The binder covered a surface of the Fe-S_biosyn domain-containing protein from Steinernema glaseri made up of a helix near the N-terminus of the sequence shown, the following loop and an exposed strand edge. All structures and changes in binding were computed, and none was measured.

Target sequence: MSIEDSSRISRNLLSLRLPVDTVDLYIRKEESLLAVEQFLESTGPLYSMNISCRNCVVKQSTVDSLIEKFLPVDGSRFTVGGNIHLAKEQLERLILKCELSDKKMEIEVSPEGSTDSSKVTDFFDFDKYYPRKAVQVRKVTATREGAKSEVLVEFLTDAYIRWEWK

Starting 70-residue minibinder: MILFELIDPQYDPDDPDIIEERLILKNEEPISKEEFEEYLKLILKVAEENKDEEGIILEVNVNGYKIIIR

This is the structural model for those sequences.
């Protein structure tokens, strides 16, 4: 009798608490989830992240922590996928952080309740923040105040929203 | 800079659904020689503790120097 421990080296590496500013994590096994969440709670600011959790459920407090730790710089990426969903207020906090940073970067997230029939405007009040914009069902293009650059927001085929600050 | 990459040996880029786990841990800030040596000791300890894990590829890149453990 043995415990399958294909995740043992992952847990051991995460326990080292290496000083990181970028993570790319694909987690498929529930037994790894606690170590991942403890690791993510221990990090300092993160300039980029790509975190996917399949077959397991990440705590919303962990999602809140990720949004808090995200520190946009040019080329930053905030990508969370799998069973990770952002509540509307979480999404708004993330978008506003990115907009206020004035950096060229992107996010890709799945809003709570999104479906393949959802509209981009279901999840963010573009009228409040972008006086000049072109609005479609699955896409918004907006001009940022005081700049020549654009914000492009669109649904991807898997009900994820990509937000791109150019 | 530290780049730590662990990929499940069954990974197939043409079929990403067979990936069991992937961990890429990165810090772009330069580190001192002393910090590098300390982190290297910890990484090698983890590698030794898991040497019976066949097919695992551990790739570490520190300040442009790449170390691959198989």
């Amino acid at each position: 009798m043995s415990i399958e421990d294909s995740s043992r080296i992952s847990r051991n590496l995460l326990s080292l608490r290496l000083p990181v500013d970028t993570v790319d994590l694909y987690i498929r096994k529930e037994e790894s989830l606690l170590a991942v969440e403890q690791f993510l709670e221990s990090t300092g600011p993160l300039y980029s992240m790509n975190i996917s959790c399949r077959n397991c459920v990440v705590k919303q407090s962990t999602v809140d922590s990720l949004i808090e730790k995200f520190l946009p710089v040019d080329g930053s990426r905030f990508t969370v996928g799998g069973n990770i969903h952002l509540a509307k207020e979480q999404l708004e906090r993330l978008i506003l952080k990115c907009e206020l940073s004035d950096k060229k970067m992107e996010i890709e997230v799945s809003p709570e309740g999104s479906t393949d029939s959802s509209k981009v405007t279901d999840f963010f009040d573009f009228d409040k923040y972008y006086p000049r914009k072109a609005v479609q069902v699955r896409k918004v293009t907006a001009t940022r105040e005081g700049a020549k650059s654009e914000v492009l927001v669109e649904f991807l085929t898997d009900a994820y929203i990509r937000w791109e600050w150019k | 800079m530290i780049l730590f990459e662990l990929i499940d040996p069954q990974y197939d880029p043409d079929d990403p659904d067979i990936i069991e786990e992937r961990l890429i841990l990165k810090n772009e800030e330069p580190i001192s020689k002393e910090e590098f040596e300390e982190y290297l000791k910890l990484i090698l300890k983890v590698a030794e503790e898991n040497k019976d894990e066949e097919g695992i590829i551990l790739e570490v890149n520190v300040n442009g120097y790449k170390i691959i453990i198989r």

The binder's second strand paired with the target strand, while its first strand and first helix lay against the target helix and loop. Each mutant was made from the current lead, initially this design, and compared with it.

I56V shortened a third-strand residue that rested on target Ile9. Predicted binding was essentially unchanged, and the lead was kept. Valine still reached Ile9, suggesting that the extra carbon mattered little.

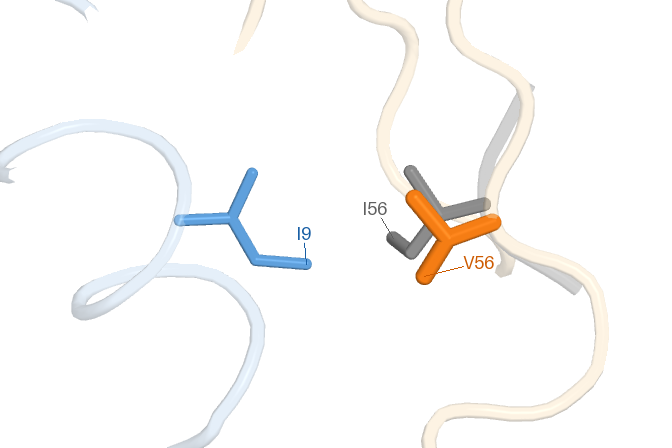
I56V beside target Ile9, with the old side chain gray, the new one orange and target residues blue. These views use one predicted model apiece and draw its polar contacts as dashes; the text follows the consensus of the predictions, so the two can differ.

D17E/L25T/L58I changed Asp17, whose backbone hydrogen-bonded to target Arg28; Leu25, which lay against target Val20 and Phe39; and Leu58, which grazed target Leu13. The mutant scored below the lead and was dropped. It could not be placed reliably on the target. Threonine may have suited the nonpolar patch poorly, but its effect was not isolated.

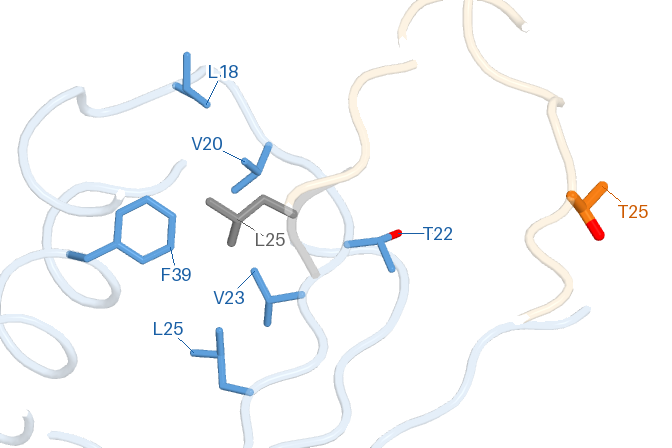
L25T overlaid on the earlier pose, near target Val20, Val23 and Phe39.

In D8Q/R22W/E29K, Asp8 had no lasting contact, Arg22 formed a salt bridge with target Asp24 and paired with Tyr26, and Glu29 brushed target Asp21. This mutant outperformed the lead in silico and replaced it. Gln8 hydrogen-bonded to target Ser6 and Ser10. Trp22 kept the backbone pairing, hydrogen-bonded to target Asp24 and covered Leu25 and Tyr26, while Lys29 remained peripheral. Broader coverage plausibly helped, though no single change could be credited.

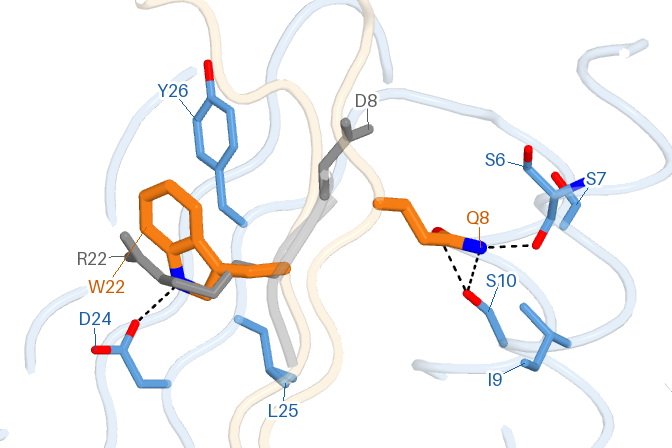
R22W and D8Q with target Ser6, Ser10, Asp24, Leu25 and Tyr26.

K26W replaced a second-strand lysine that touched target Thr22 and made backbone hydrogen bonds with Asp21 and Thr22. Predicted binding was sharply reduced, and the change was discarded. No dependable binding mode emerged, perhaps because a bulky, rigid ring disturbed the strand pairing.

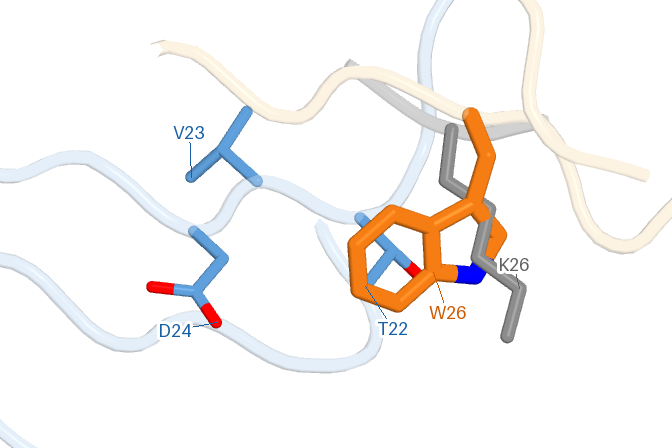
K26W beside target Thr22, Val23 and Asp24.

E20R/N27D/E54D altered Glu20, at the fringe of target Tyr26 and Arg28; Asn27, which touched target Val20 and hydrogen-bonded to the Pro19 backbone; and Glu54, barely reaching target Met1. The mutant fell far below the lead in silico and was set aside. Its placement was uncertain. Aspartate cannot donate asparagine's side-chain hydrogen bond, and Arg20 might repel target Arg28, but neither was tested alone.

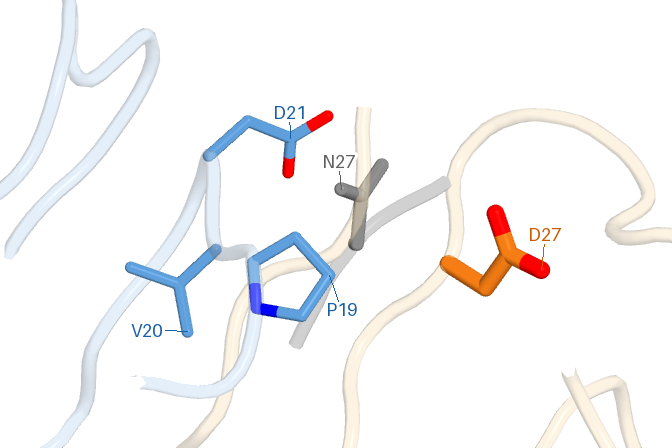
N27D overlaid on the earlier pose, with target Pro19, Val20 and Asp21.

L25D put a carboxylate where leucine met target Val20 and Phe39. It was expected to be a much weaker binder and was not retained. As with the threonine-containing mutant, no reliable complex formed, suggesting that this patch needs a nonpolar partner.

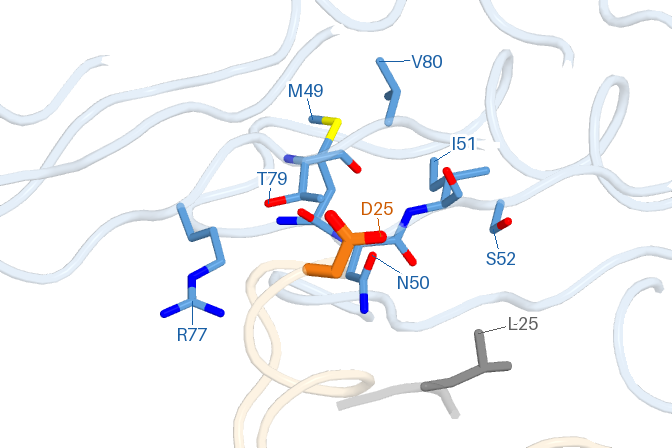
L25D overlaid on the earlier pose, with target Met49, Asn50, Ile51 and Arg77 among the residues drawn.

L42A trimmed a first-helix residue that leaned on target Leu16. Predicted binding was greatly improved, making this the current lead. Alanine still touched Leu16, and binder Leu25 gained target Val23, although Asn27 lost its hydrogen bond to target Pro19. The smaller side chain may have relieved crowding and let the binder settle differently.

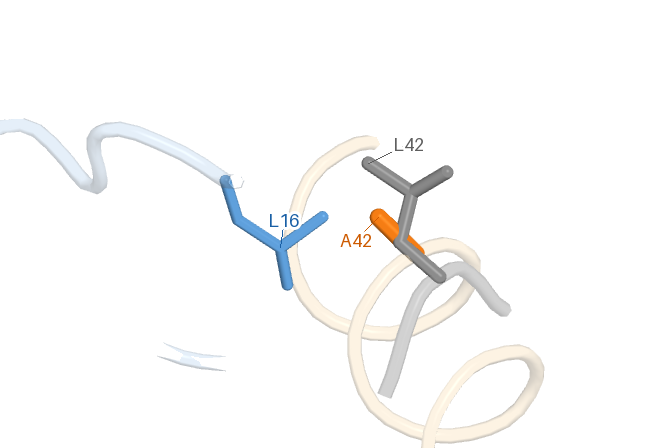
L42A against target Leu16.

I57D introduced a charge at a third-strand position with no persistent target contact. The mutant scored above the lead and succeeded it. Asp57 also stayed off the target, but Ile43 and Val46 gained contacts with target Leu13 and Ile9, respectively, and Glu53 hydrogen-bonded to target Ser7. The effect was presumably indirect.

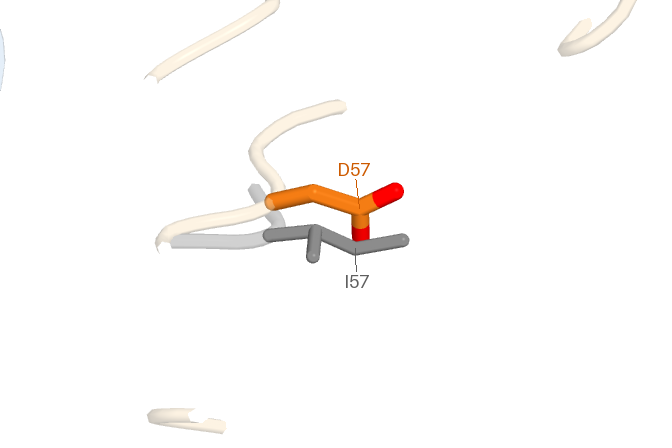
I57D, with no target residue close enough to draw.

I19P/E21A/N61K involved loop residue Ile19, which skimmed target Tyr26; Glu21, which lay along target Ile27 and hydrogen-bonded to Ser32 and the backbone of Arg28 and Lys29; and Asn61, away from the interface. The mutant underperformed badly in silico and was abandoned. None of the new residues held a contact, and Ile43 and Val46 lost their recent gains. Removing the glutamate's hydrogen bonds or stiffening the loop could have contributed.

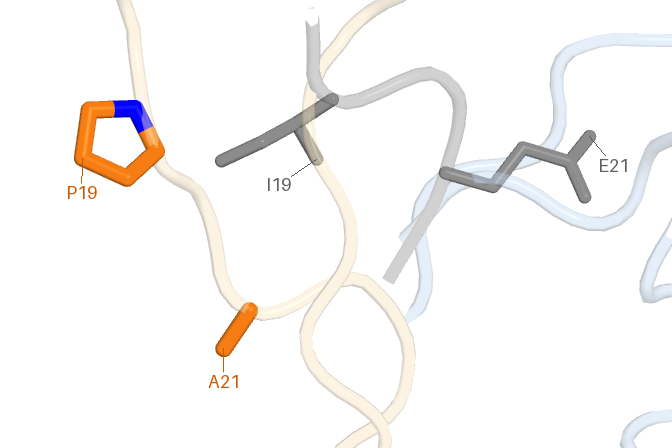
E21A and I19P, with the old binder overlaid on the new pose and no target residue near enough to draw.

E21A alone removed the same glutamate from target Ile27, Arg28, Lys29 and Ser32. It scored far below the lead, which stood. Alanine touched target Tyr26 and Arg28 without hydrogen bonding, and Trp22 and Leu23 each exchanged contacts. In this background, the glutamate apparently helped to anchor the end of the strand.

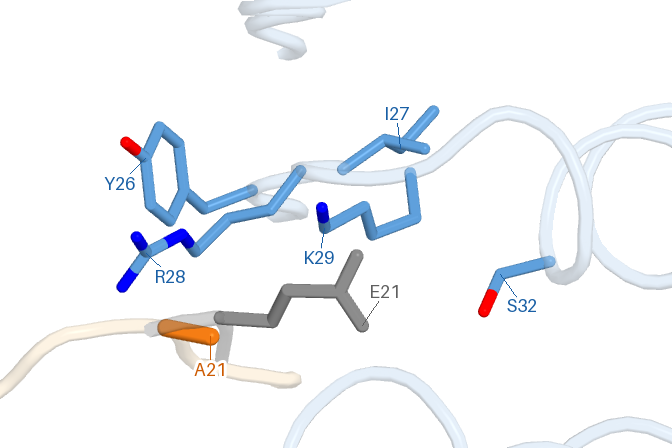
E21A with target Tyr26 through Lys29 and Ser32.

E38K reversed a first-helix charge that had no regular partner on the target. Predicted binding was about the same, so the lead remained. Lysine made no contact either, consistent with a position outside the interface.

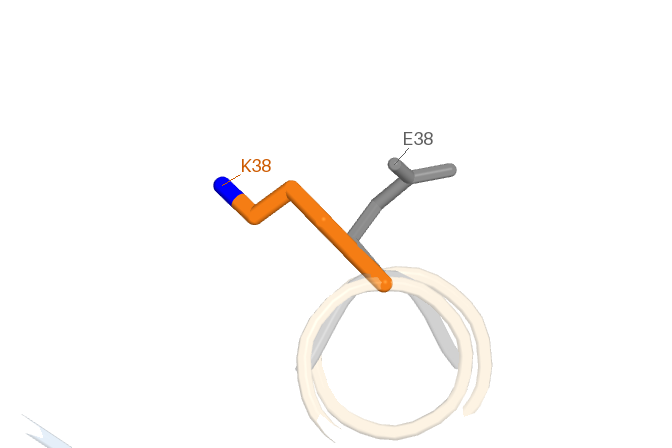
E38K, with no target residue within drawing range.

F4H exchanged the first-strand ring that sat on target Leu18, Pro19 and Val20. A far weaker binder was expected, and the mutant was rejected. It lacked a well-defined position on the target, probably because the smaller, polar imidazole was a poor match for this hydrophobic stretch.

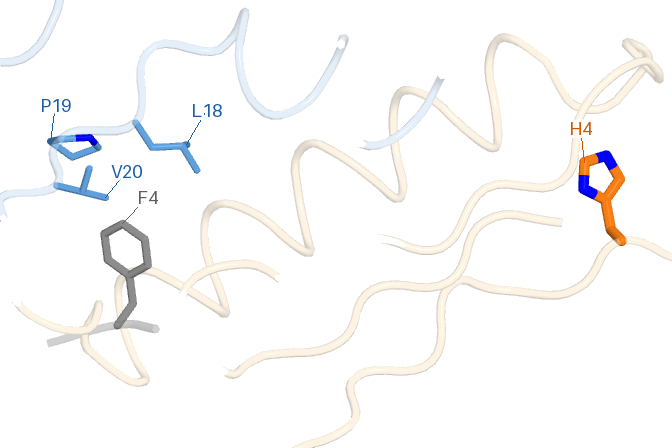
F4H overlaid on the earlier pose, against target Leu18, Pro19 and Val20.

E53S shortened a loop glutamate that hydrogen-bonded to target Ser7 and the backbone of Arg8 and Ile9. Predicted binding was reduced, and glutamate was kept. Serine touched target Asp5 and hydrogen-bonded to Arg8, but the salt bridge from binder Asp52 to Arg8 disappeared. Serine was probably too short to cover the start of the target helix, including Ile9.

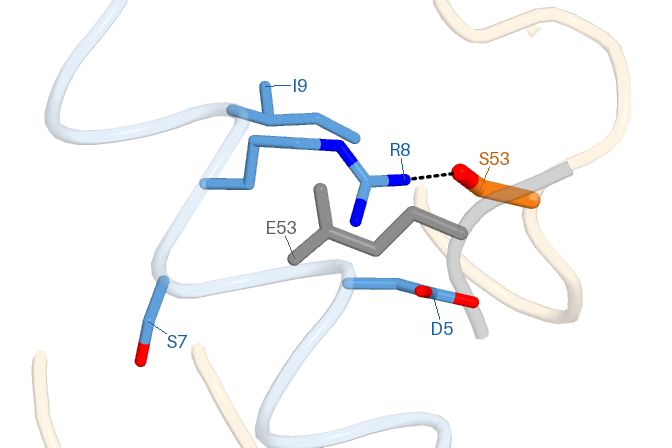
E53S with target Asp5, Ser7, Arg8 and Ile9.

E21K reversed the charge of the residue hydrogen-bonded to target Arg28, Lys29 and Ser32. The mutant underperformed by a wide margin in silico and went no further. Lysine only brushed target Tyr26. It could not accept those hydrogen bonds and may have been repelled by the basic loop.

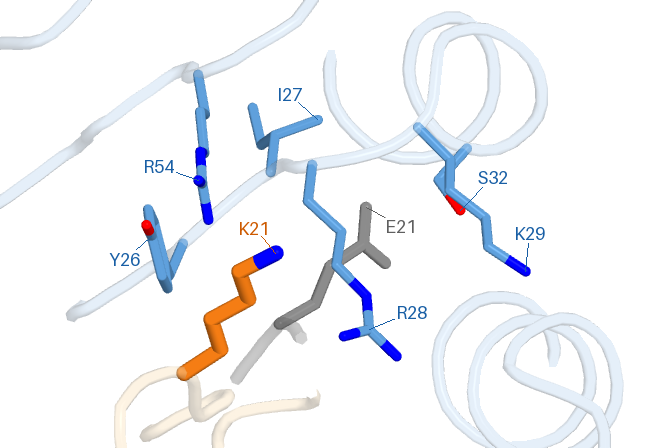
E21K with target Tyr26 through Lys29, Ser32 and Arg54.

I24K changed a mid-strand residue that touched target Asp24 and paired with its backbone. It scored well below the lead and was dropped. Although a salt bridge might have seemed possible, no convincing complex was obtained. Losing a β-branched residue may have destabilized the paired strand.

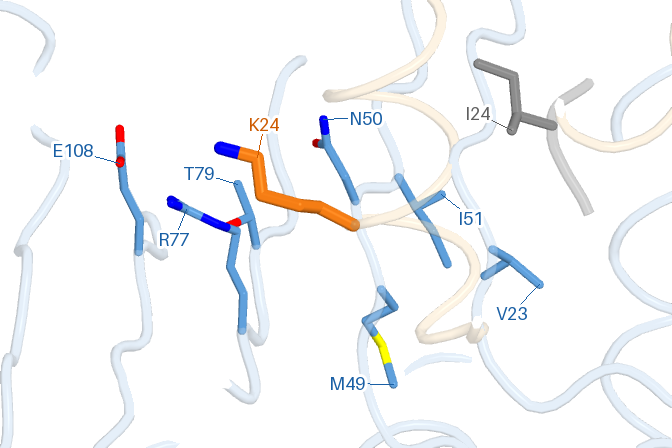
I24K overlaid on the earlier pose, with target Val23, Asn50, Arg77 and Glu108 among the residues drawn.

P9I/E21A/Y65K combined changes at Pro9 and Tyr65, neither in steady contact with the target, with removal of the glutamate bound to target Arg28, Lys29 and Ser32. It was expected to be a stronger binder and became the current lead. Ala21 touched target Ile27, while Ile18 and Ile19 gained target Arg28 and Tyr26, respectively. Since E21A alone had been strongly unfavorable, one or both companion changes evidently compensated. Replacing the first-strand proline may have let the adjoining loop rearrange.

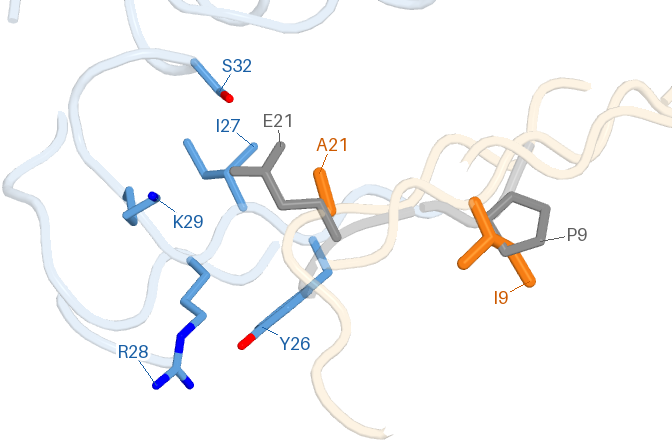
E21A and P9I with target Tyr26 through Lys29 and Ser32.

A21G/K29V/I31W altered Ala21, against target Ile27; Lys29, whose backbone hydrogen-bonded to target Asp21; and Ile31, on target Pro19. The mutant scored level with the lead and was not adopted. Val29 kept its bond and reached target Tyr47, and Trp31 hydrogen-bonded to the Pro19 backbone. However, Gly21 left Ile27 and Phe4 left target Pro19 and Val20, so gains and losses may have cancelled.

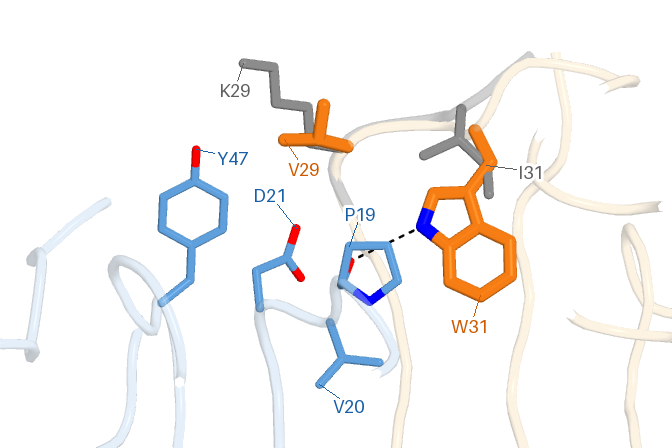
K29V and I31W with target Pro19, Val20, Asp21 and Tyr47.

E35K/E53Y/I56M changed Glu35, at the margin of target Pro19; Glu53, hydrogen-bonded to target Ser7, Arg8 and Ile9; and Ile56, on target Ile9. Predicted binding was little changed, and the lead was retained. Lys35 stayed marginal, while Tyr53 and Met56 both touched Ile9. Tyrosine's bulk, or a new salt bridge from binder Asp12 to target Arg28, may have offset the lost hydrogen bonds.

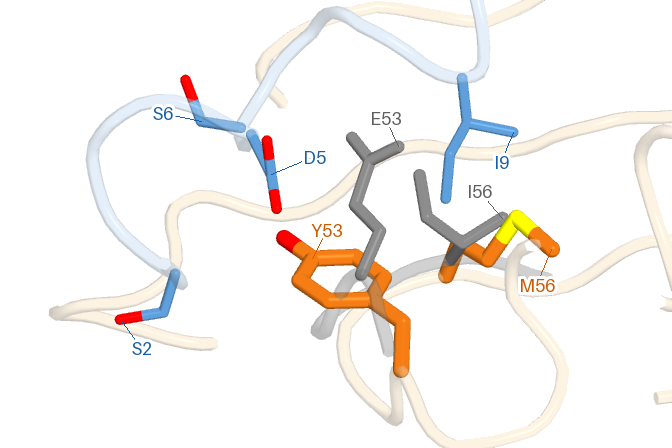
E53Y and I56M near target Ser2, Asp5, Ser6 and Ile9, with the old binder overlaid on the new pose.

The best design overall carried D8Q/P9I/E21A/R22W/E29K/L42A/I57D/Y65K. It had a confidently modelled interface and was expected to be a much stronger binder than the starting design.

Final sequence: MILFELIQIQYDPDDPDIIEAWLILKNEKPISKEEFEEYLKAILKVAEENKDEEGIDLEVNVNGKKIIIR

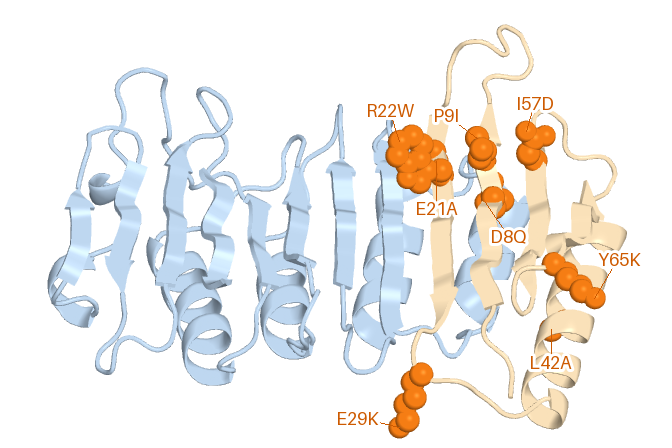
The final complex, with the target pale blue, the binder pale orange and side chains differing from the start as orange spheres.

Overall, the predictions favored a binder strand paired with the target edge from Asp21 to Arg28, with β-branched Ile24 and flexible Lys26; lysine at 24 and tryptophan at 26 were strongly disfavored. They also favored nonpolar Phe4 and Leu25 over target Pro19, Val20 and Phe39, where polar replacements fared poorly. Binder Leu6, Leu23, Ile43 and Val46 covered the hydrophobic face of the target helix, and a small residue was preferred at 42, opposite target Leu16. Target Ile9 tolerated several nonpolar side chains at binder position 56.

Around this core, the favored design used Asp52 and Glu53 at the start of the target helix, where serine at 53 was disfavored, and included Gln8 and Trp22, whose benefit was seen only in combination. The predictions argued against lysine at 21, facing the target's basic loop, and favored alanine there only alongside P9I/Y65K. They also favored Asp57, which never touched the target.